Target, the pilus assembly protein HicB from Prevotellaceae: MSILVMVECGNDGSYSCYSAAPIGDYGLVDGDGKTVAQAKEDFLKAIEECRKAYPDDERYCNLTFEYRYDLRSFFNDFSHLNVSDIAKRAGIKPSLMRQYMSGEKTADEQTYECLSACIEQIKAERCATS

Starting design, an 83-residue minibinder: SEEEEEEEDLEFLVSLYAVRDFRKRLRELAEEAKGKSIEELIAELIEIVMEIAGISSPEEISESLKQAVIKLFAAILIRVANQ

Computed backbone of the complex, before any changes:
Amino acid sequence: MSILVMVECGNDGSYSCYSAAPIGDYGLVDGDGKTVAQAKEDFLKAIEECRKAYPDDERYCNLTFEYRYDLRSFFNDFSHLNVSDIAKRAGIKPSLMRQYMSGEKTADEQTYECLSACIEQIKAERCATS
Amino acid sequence: SEEEEEEEDLEFLVSLYAVRDFRKRLRELAEEAKGKSIEELIAELIEIVMEIAGISSPEEISESLKQAVIKLFAAILIRVANQ
């Protein structure tokens, strides 16, 4: 069973993951961390705690997770960046990029990784030329 | 129907859970729970729901939604106790 997991960046620069739908009877689960990887790890630890707490509940067995990124939260600190330039470098249509930045759509893992790499490259270019 | 109301209330709870402040306040309450009665915890849970959802009266919170929030919080308490 694939569980939709939302990933966001808080105003304090930390990250959180949370399940977008209940797992079994009880279950909305979240995790936090200083990085996206750490937040995912904390989320998976929380899932394992649920499996241990409910060992007879097969709904916690054989779970896979699909991570979706709320890009509004990740790029607020880059308000001076040219969103069109980022979209162009990442190969993303401007209309889709605006949907990500408005929160109308969330990004999948590959799209997030691509955008993150583009942002880091732009920042490195600006540091090298200033 | 009662089943439709329960599903609508669960969907509403899911929308609250998407709010990071809701998740944070639930965890903080769970960490403080040791010194509080069950009645105090439930009252504080309802206050959190009202504040996050913009609800002005506890009577607007259905019994179905109240039970769903209590079940969610119980799971959080188990996780905090295992830390």
């Amino acid at each position: 069973m694939s569980i939709l997991v939302m990933v966001e960046c808080g105003n304090d620069g930390s990250y959180s993951c949370y399940s977008a739908a209940p797992i079994g009877d009880y279950g909305l689960v979240d995790g936090d961390g200083k990085t996206v990887a750490q937040a995912k790890e904390d989320f998976l630890k929380a899932i394992e705690e649920c499996r241990k707490a409910y060992p007879d509940d097969e709904r916690y067995c054989n779970l896979t997770f699909e991570y979706r990124y709320d890009l509004r939260s990740f790029f607020n600190d880059f308000s001076h960046l040219n969103v069109s330039d980022i979209a162009k470098r990442a190969g993303i249509k401007p209309s889709l990029m605006r949907q990500y930045m408005s929160g109308e759509k969330t990004a999948d893992e590959q799209t997030y990784e691509c955008l993150s790499a583009c942002i880091e490259q732009i920042k490195a270019e600006r540091c090298a030329t200033s | 129907s009662e089943e439709e109301e329960e599903e609508e209330d669960l969907e509403f709870l899911v929308s609250l859970y998407a709010v990071r402040d809701f998740r944070k306040r639930l965890r903080e309450l769970a960490e403080e729970a040791k010194g509080k009665s069950i009645e105090e915890l439930i009252a504080e849970l309802i206050e959190i729901v009202m504040e996050i959802a913009g609800i002005s009266s506890p009577e607007e919170i259905s019994e179905s939604l109240k039970q769903a929030v209590i079940k969610l919080f119980a799971a959080i308490l188990i996780r905090v106790a295992n830390q």

The site on HicB combined acidic strands (Glu8, Asp30, Asp32), a loop containing Tyr26 and Leu28, and a helix running from Asp42 to Ala53. The binder met it with Leu10, Val14 and Tyr17 from helix 1, Arg20, Arg23 and Arg27 from helix 2, and Leu72 and Arg79 from helix 4, among others. Substitutions are always the binder's, and each variant was made from the working design, the best one so far. All structures and binding effects here were computed, not measured in a laboratory.

## Variant 1

R27N/I78V/R79M appeared to impair predicted binding severely. The variant could not be placed reliably on HicB. Binder Arg27 had formed salt bridges with target Asp30 and Asp32, and Arg79 with Asp30 and Glu49. Neutral replacements cannot pair charges this way, which probably mattered more than shortening the peripheral Ile78.

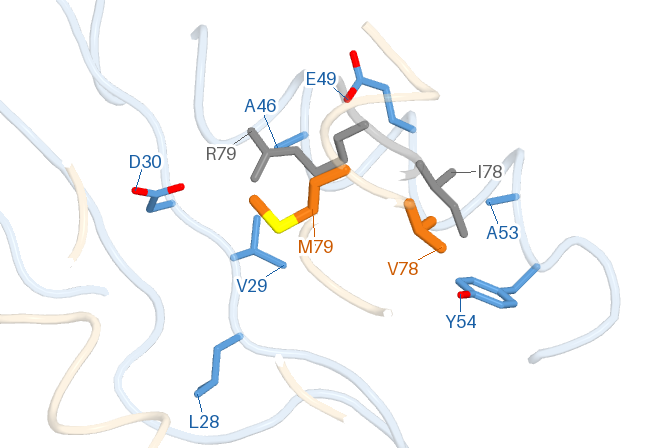
R79M and I78V overlaid on the earlier pose near Asp30, Glu49 and Ala53, with old side chains gray, new ones orange and target residues blue. Each close-up shows one of several predicted models, with close polar atoms joined by dashes; some don't hold up in repeat predictions, and the text doesn't count them.

## Variant 2

With L10I/R20N/R27Q, computed binding came out weaker than for the working design. Binder Asn20 hydrogen-bonded to target Glu8 and Ser16 but gave up the arginine's salt bridges to Asp12 and Asp32. Gln27 held no steady contact, and Ile10 only grazed target Pro22. Neutral amides seemed poor substitutes for charges on this acidic surface.

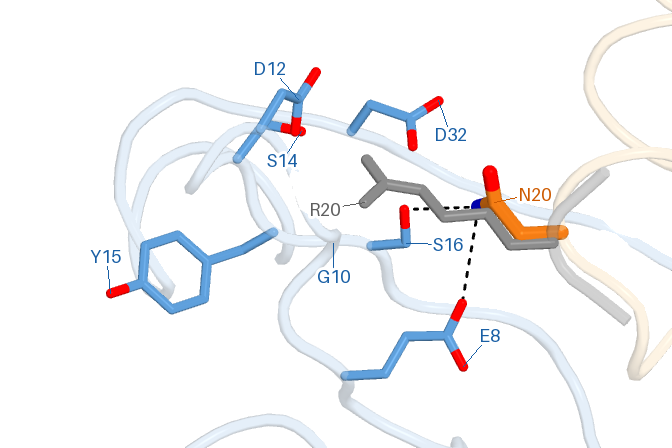
R20N among target Glu8, Asp12, Ser16 and Asp32.

## Variant 3

The R27Y/L72F/I78N variant's predicted affinity was much lower. Binder Tyr27 lay against target Asp30 and hydrogen-bonded to it, but the position's salt bridges were gone, as was the one from binder Arg20 to Asp12. Phe72 still met target Leu28 and Asn78 remained marginal, so lost charge pairing was the likeliest cause.

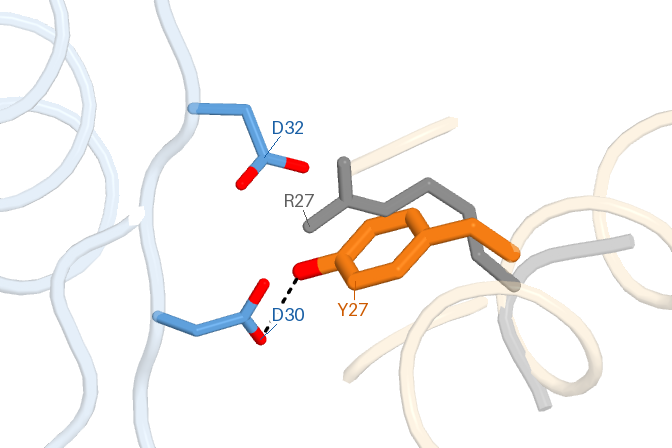
R27Y beside target Asp30 and Asp32.

## Variant 4

L10W/A18S appeared to weaken binding in the model. Binder Trp10 kept the contact with target Pro22 and added Leu28, while Ser18 rested against target Tyr18 as alanine had. These contacts did not explain the decline.

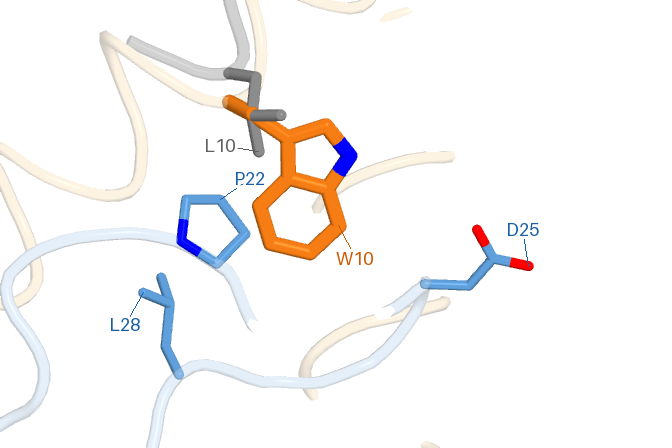
L10W near target Pro22, Asp25 and Leu28.

## Variant 5

With Y17D/R79Y, predicted binding came out far weaker, and the binder's position was uncertain. Its Tyr17 had nestled among target Tyr18, Leu28, Val29 and Asp30, hydrogen-bonding to the backbone along that stretch. Aspartate lacks the ring and reach, and brings negative charge toward Asp30. Tyr79 also forfeited the arginine's salt bridges, so either substitution could have been responsible.

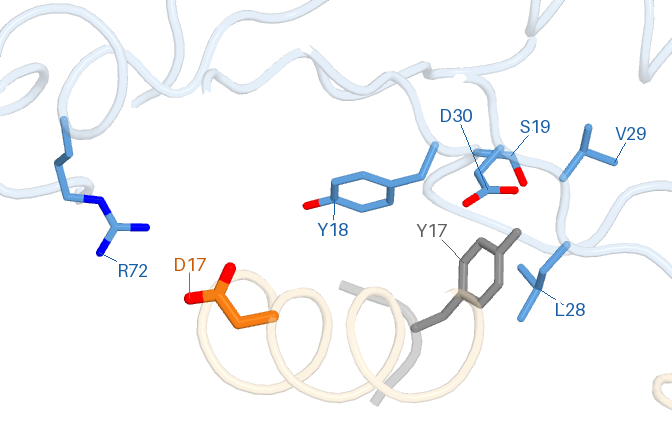
Y17D overlaid on the earlier pose near target Tyr18, Leu28, Val29 and Asp30.

## Variant 6

The R27K/A68Q/K71A variant had higher predicted affinity and became the working design. Binder Lys27 preserved the salt bridges to target Asp30 and Asp32. In helix 4, Gln68 and Ala71 both settled against target Tyr26, where their predecessors had made no steady contact. This added surface may have outweighed binder Arg79's loss of its bonds to Asp30.

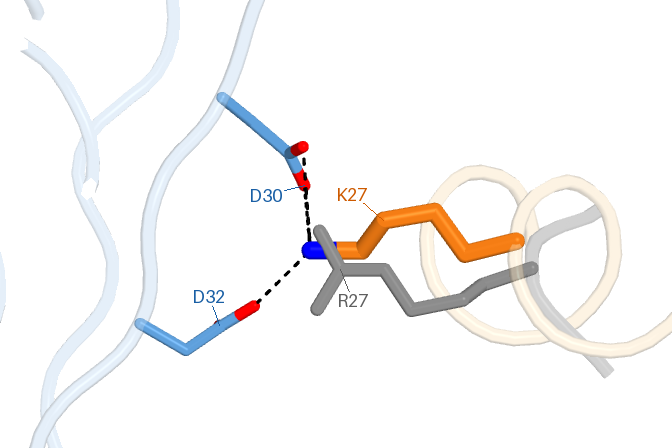
R27K beside target Asp30 and Asp32.

## Variant 7

Y17R/L72F appeared to damage predicted binding badly, leaving no dependable model of the complex. Arginine can donate hydrogen bonds, but probably could not reproduce the fit of binder Tyr17's ring between target Tyr18 and Leu28. The bulkier Phe72, replacing another partner of Leu28, may have contributed.

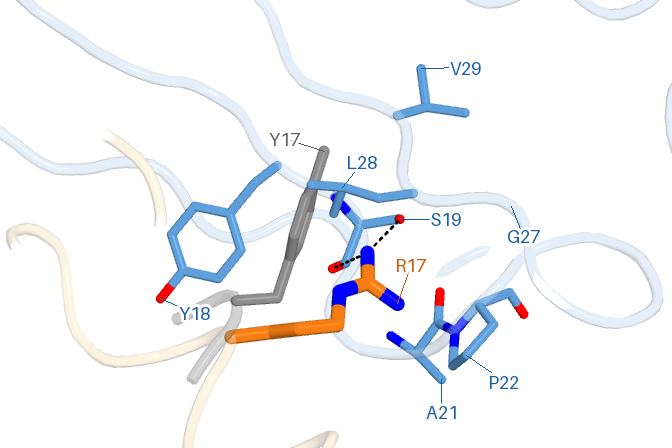
Y17R near target Tyr18, Leu28 and Val29.

## Variant 8

With L10I/Y17N/Q83N, modelled binding came out much weaker. Binder Asn17 touched only target Leu28, losing the tyrosine's backbone hydrogen bonds and its other packing, presumably because it was too short. Ile10 left target Tyr26, as did binder Gln68, and the terminal Asn83 scarcely reached target Glu49.

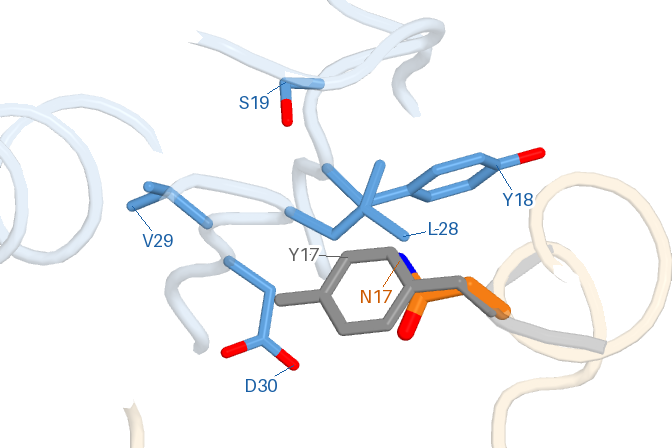
Y17N near target Tyr18, Leu28, Val29 and Asp30.

## Variant 9

The K24E/A75I variant's computed affinity was higher, and both substitutions were carried forward. Binder Ala75 had only brushed target Tyr54, whereas Ile75 lay against Gly27, whose lack of a side chain leaves room for a larger neighbor. Binder Arg79 regained its hydrogen bond to the Asp30 backbone and formed salt bridges with Asp42 and Glu49, although Arg20 released Asp32. Position 24 had no steady contact before or after, making Ile75 the more plausible, though unproven, source of the gain.

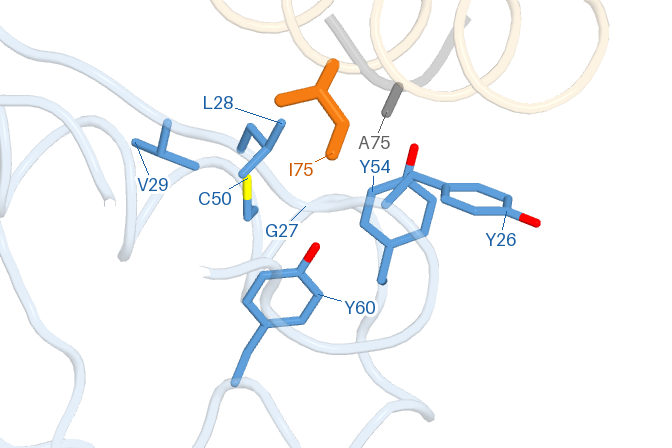
A75I among target Tyr26, Gly27, Leu28 and Tyr54.

## Variant 10

L72F/I75M/I78E appeared to reduce predicted binding. Binder Phe72 added target Tyr26, and Met75 exchanged Gly27 for Tyr26 and Tyr54. However, Glu78 kept only Tyr54, where isoleucine had also covered Glu49 and Ala53, and binder Arg79 lost its hold on Asp30, Asp42 and Ala46. An acid so near target Glu49 may have unsettled this end of helix 4.

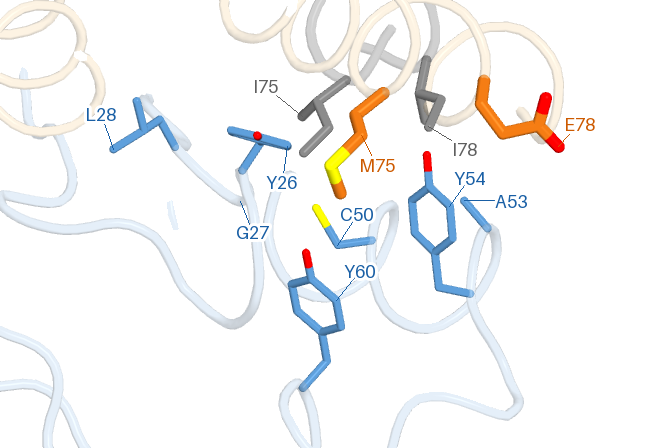
I75M and I78E near target Tyr26, Gly27, Ala53 and Tyr54.

## Variant 11

With Q68E/A74N/R79K, computed binding came out far weaker. Binder Glu68 lost target Tyr26, and Asn74 found no steady partner. Lys79 retained most of the arginine's contacts but not the salt bridge to Glu49, perhaps because an amino group spans less than a guanidinium group. Binder Tyr17 also lost its hydrogen bonds to the Leu28 and Val29 backbone, suggesting a wider disturbance.

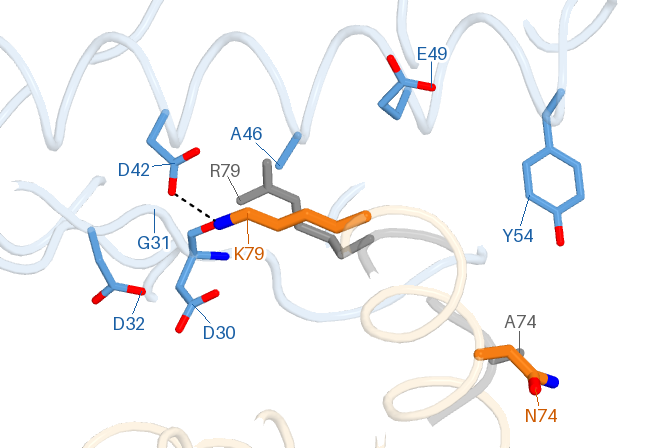
R79K and A74N near target Asp30, Asp42, Glu49 and Tyr54.

## Variant 12

The Y17N/Q68L/R79K variant's predicted affinity was much lower, and no trustworthy arrangement emerged. It combined Asn17 and Lys79, each of which had made fewer contacts in an earlier variant, with a change to a binder residue touching target Tyr26. Their separate effects could not be distinguished.

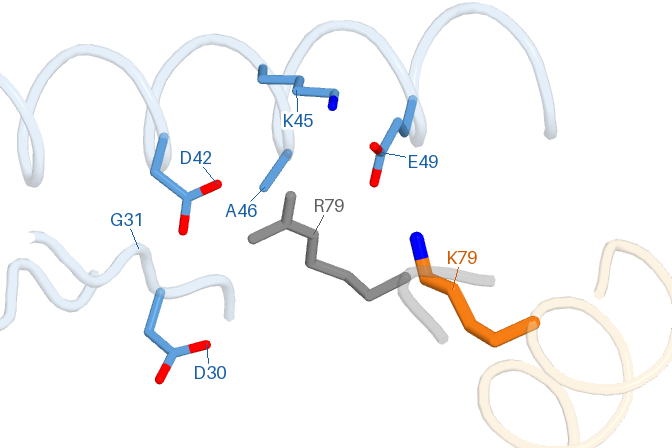
R79K overlaid on the earlier pose near target Asp30, Asp42 and Glu49.

## Variant 13

R20Q/R23Y/L72V appeared to impair modelled binding sharply, with the binder's placement left unresolved. Its Arg20 had paired with target Asp12 and Ser14, while Arg23 bridged Glu8 and Asp30 and lay against Tyr18. Neutralizing both probably detached helix 2 from the acidic strands, and the shorter Val72 may have fallen short of target Leu28.

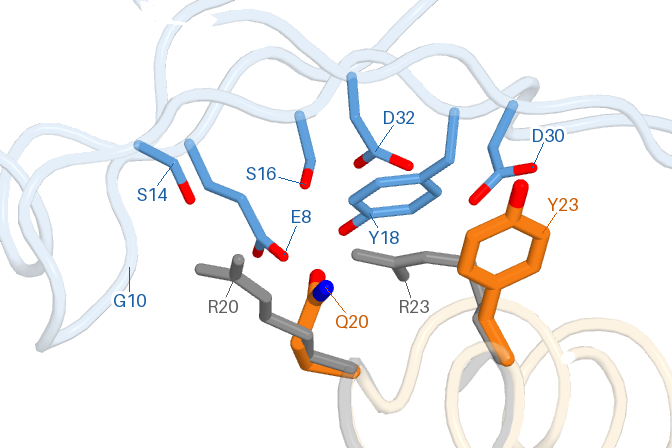
R23Y and R20Q overlaid on the earlier pose near target Glu8, Ser14, Tyr18 and Asp30.

## Variant 14

With K27E/A74T, predicted binding came out far weaker. Binder Glu27 placed a negative charge close to target Asp30 and Asp32, where lysine had formed salt bridges. Thr74, like alanine, only skimmed target Tyr54, so repulsion was the natural explanation, although binder Ile75 also shifted off Gly27.

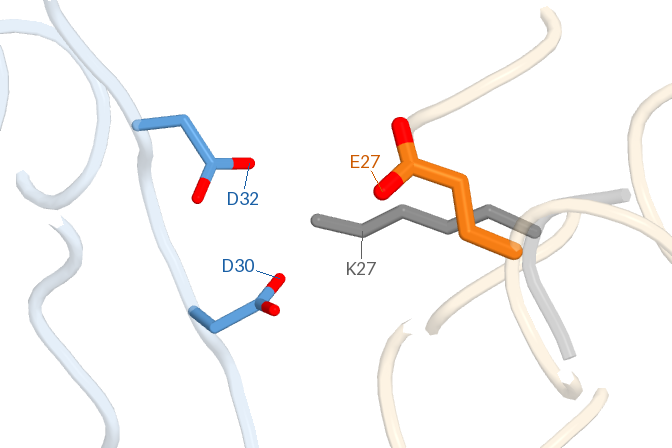
K27E beside target Asp30 and Asp32.

## Variant 15

The R20V/R23M/A74G variant had much lower computed affinity and no well-defined binding position. Hydrophobic residues at binder positions 20 and 23 could not replace the salt bridges to target Asp12, Glu8 and Asp30. Glycine may also have loosened helix 4.

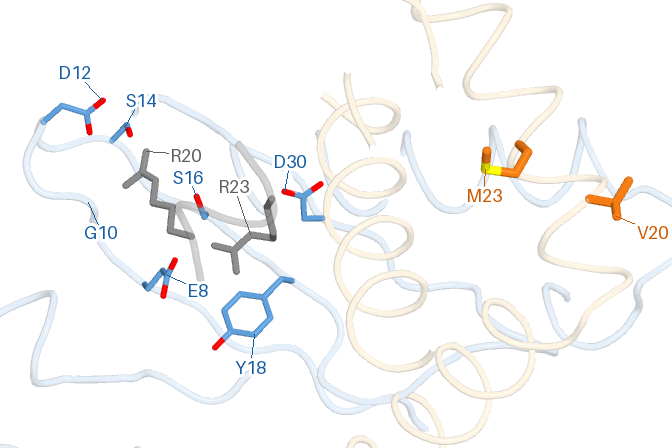
R20V and R23M overlaid on the earlier pose near target Glu8, Asp12 and Asp30.

## Variant 16

V14R/R20L/Q68M appeared to weaken predicted binding greatly, and the modelled complex was unreliable. Binder Arg14 put a charge where valine had met the nonpolar target Leu28, while Leu20 removed one facing Asp12. Both changes plausibly mismatched their surroundings, and the effect of Met68 on the contact with target Tyr26 was unknown.

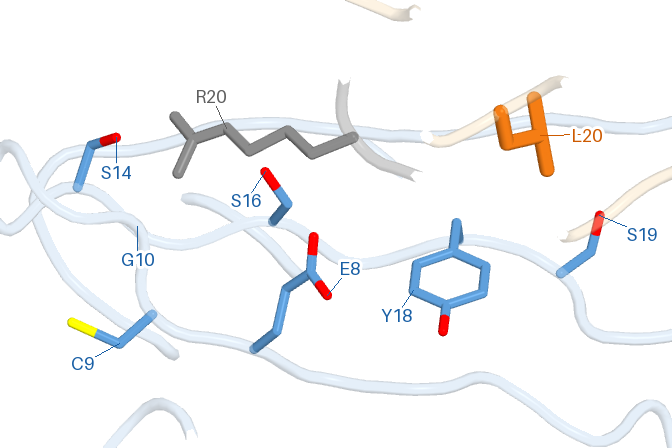
R20L overlaid on the earlier pose near target Glu8, Ser14 and Ser16.

## Variant 17

With S15R/K66R, computed binding came out about equal to that of the working design, which was retained. Neither binder position touched the target steadily before or after. Extra positive charge apparently offered little without an acidic partner in reach.

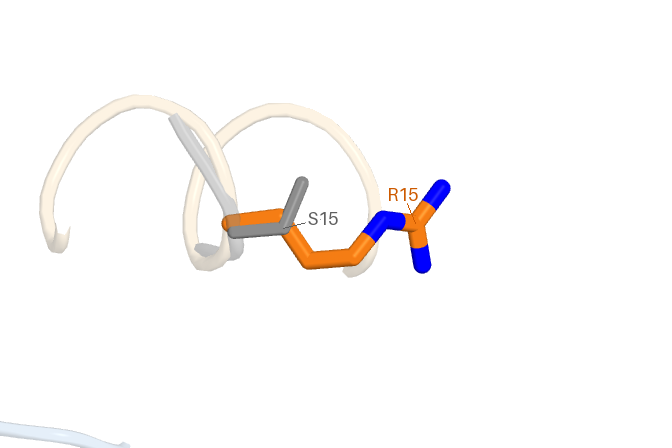
S15R, with no target residue close enough to be drawn.

## Variant 18

The R23I/I78F/R79A variant's predicted affinity was far lower, and its docking was uncertain. Binder Arg23 and Arg79 had engaged target Glu8, Asp30, Asp42 and Glu49 from separate helices. Losing both arginines could account for the result, whatever Phe78 did near target Ala53 and Tyr54.

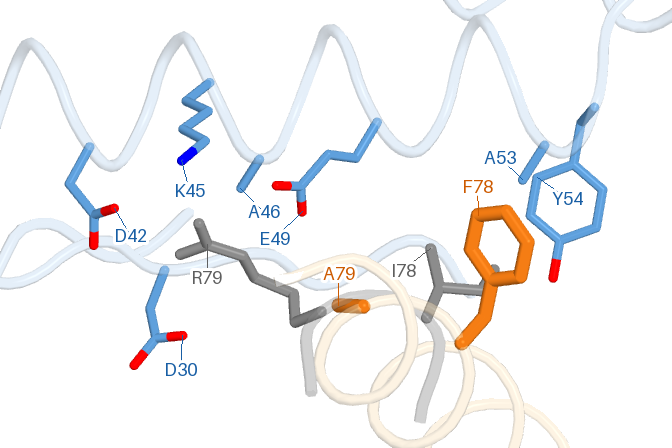
R79A and I78F overlaid on the earlier pose near target Asp42, Glu49, Ala53 and Tyr54.

## Variant 19

R23F/L72Y/I75V appeared to impair predicted binding severely, yielding no credible bound structure. Binder Phe23 might have stacked against target Tyr18, but could not form the arginine's salt bridges to Glu8 and Asp30. Tyr72 added a polar group near target Leu28 and Val75 offered less bulk against Gly27, so the cause may have been shared.

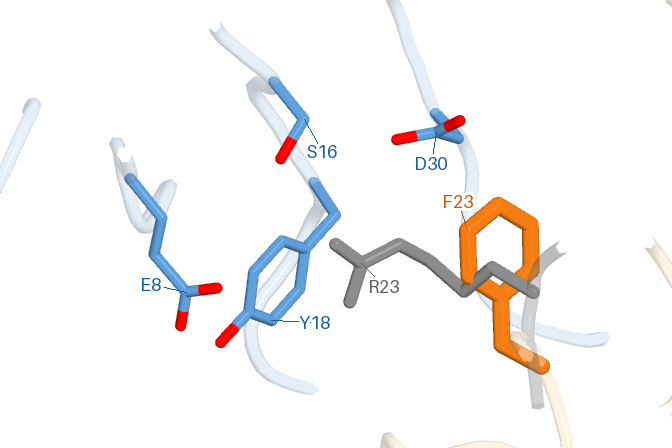
R23F near target Glu8, Ser16, Tyr18 and Asp30.

## What HicB wants from a binder

The best design was variant 9, which carried K24E/R27K/A68Q/K71A/A75I relative to the start and had a confidently predicted interface.

Final sequence: SEEEEEEEDLEFLVSLYAVRDFRERLKELAEEAKGKSIEELIAELIEIVMEIAGISSPEEISESLKQQVIALFAIILIRVANQ

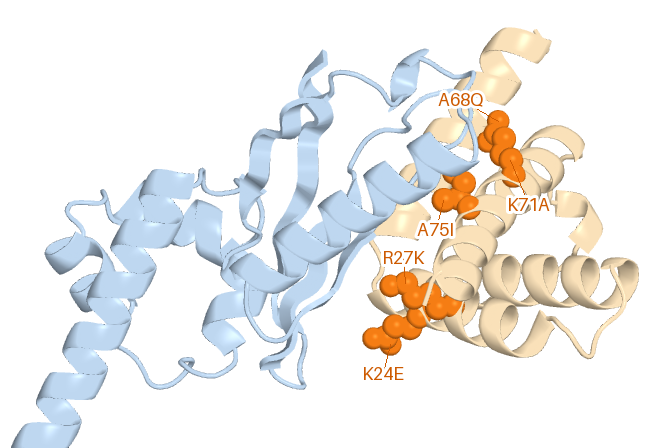
The final complex, with the target pale blue, the binder pale orange and side chains that differ from the start as orange spheres.

Because substitutions were always combined, the preferences for individual positions are inferences. The predictions favored tyrosine at binder position 17, with its ring among target Tyr18 and Leu28 and hydrogen bonds to the backbone from Leu28 to Asp30. They also favored long, positive side chains facing the target's acids: Arg20 toward Asp12, Arg23 toward Glu8 and Asp30, lysine or arginine at 27 toward Asp30 and Asp32, and Arg79 toward Asp42 and Glu49.

Around this core, they favored aliphatic Leu10, Val14 and Leu72 against the target loop from Pro22 to Leu28, Gln68 and Ala71 against Tyr26, Ile75 against Gly27, and Ile78 against Ala53 and Tyr54. The changes to avoid were replacing Tyr17, neutralizing the basic residues, and placing an acid beside the target's own. Extra bulk was no guarantee either, since every variant with an aromatic residue at position 10 or 72 was predicted to bind more weakly.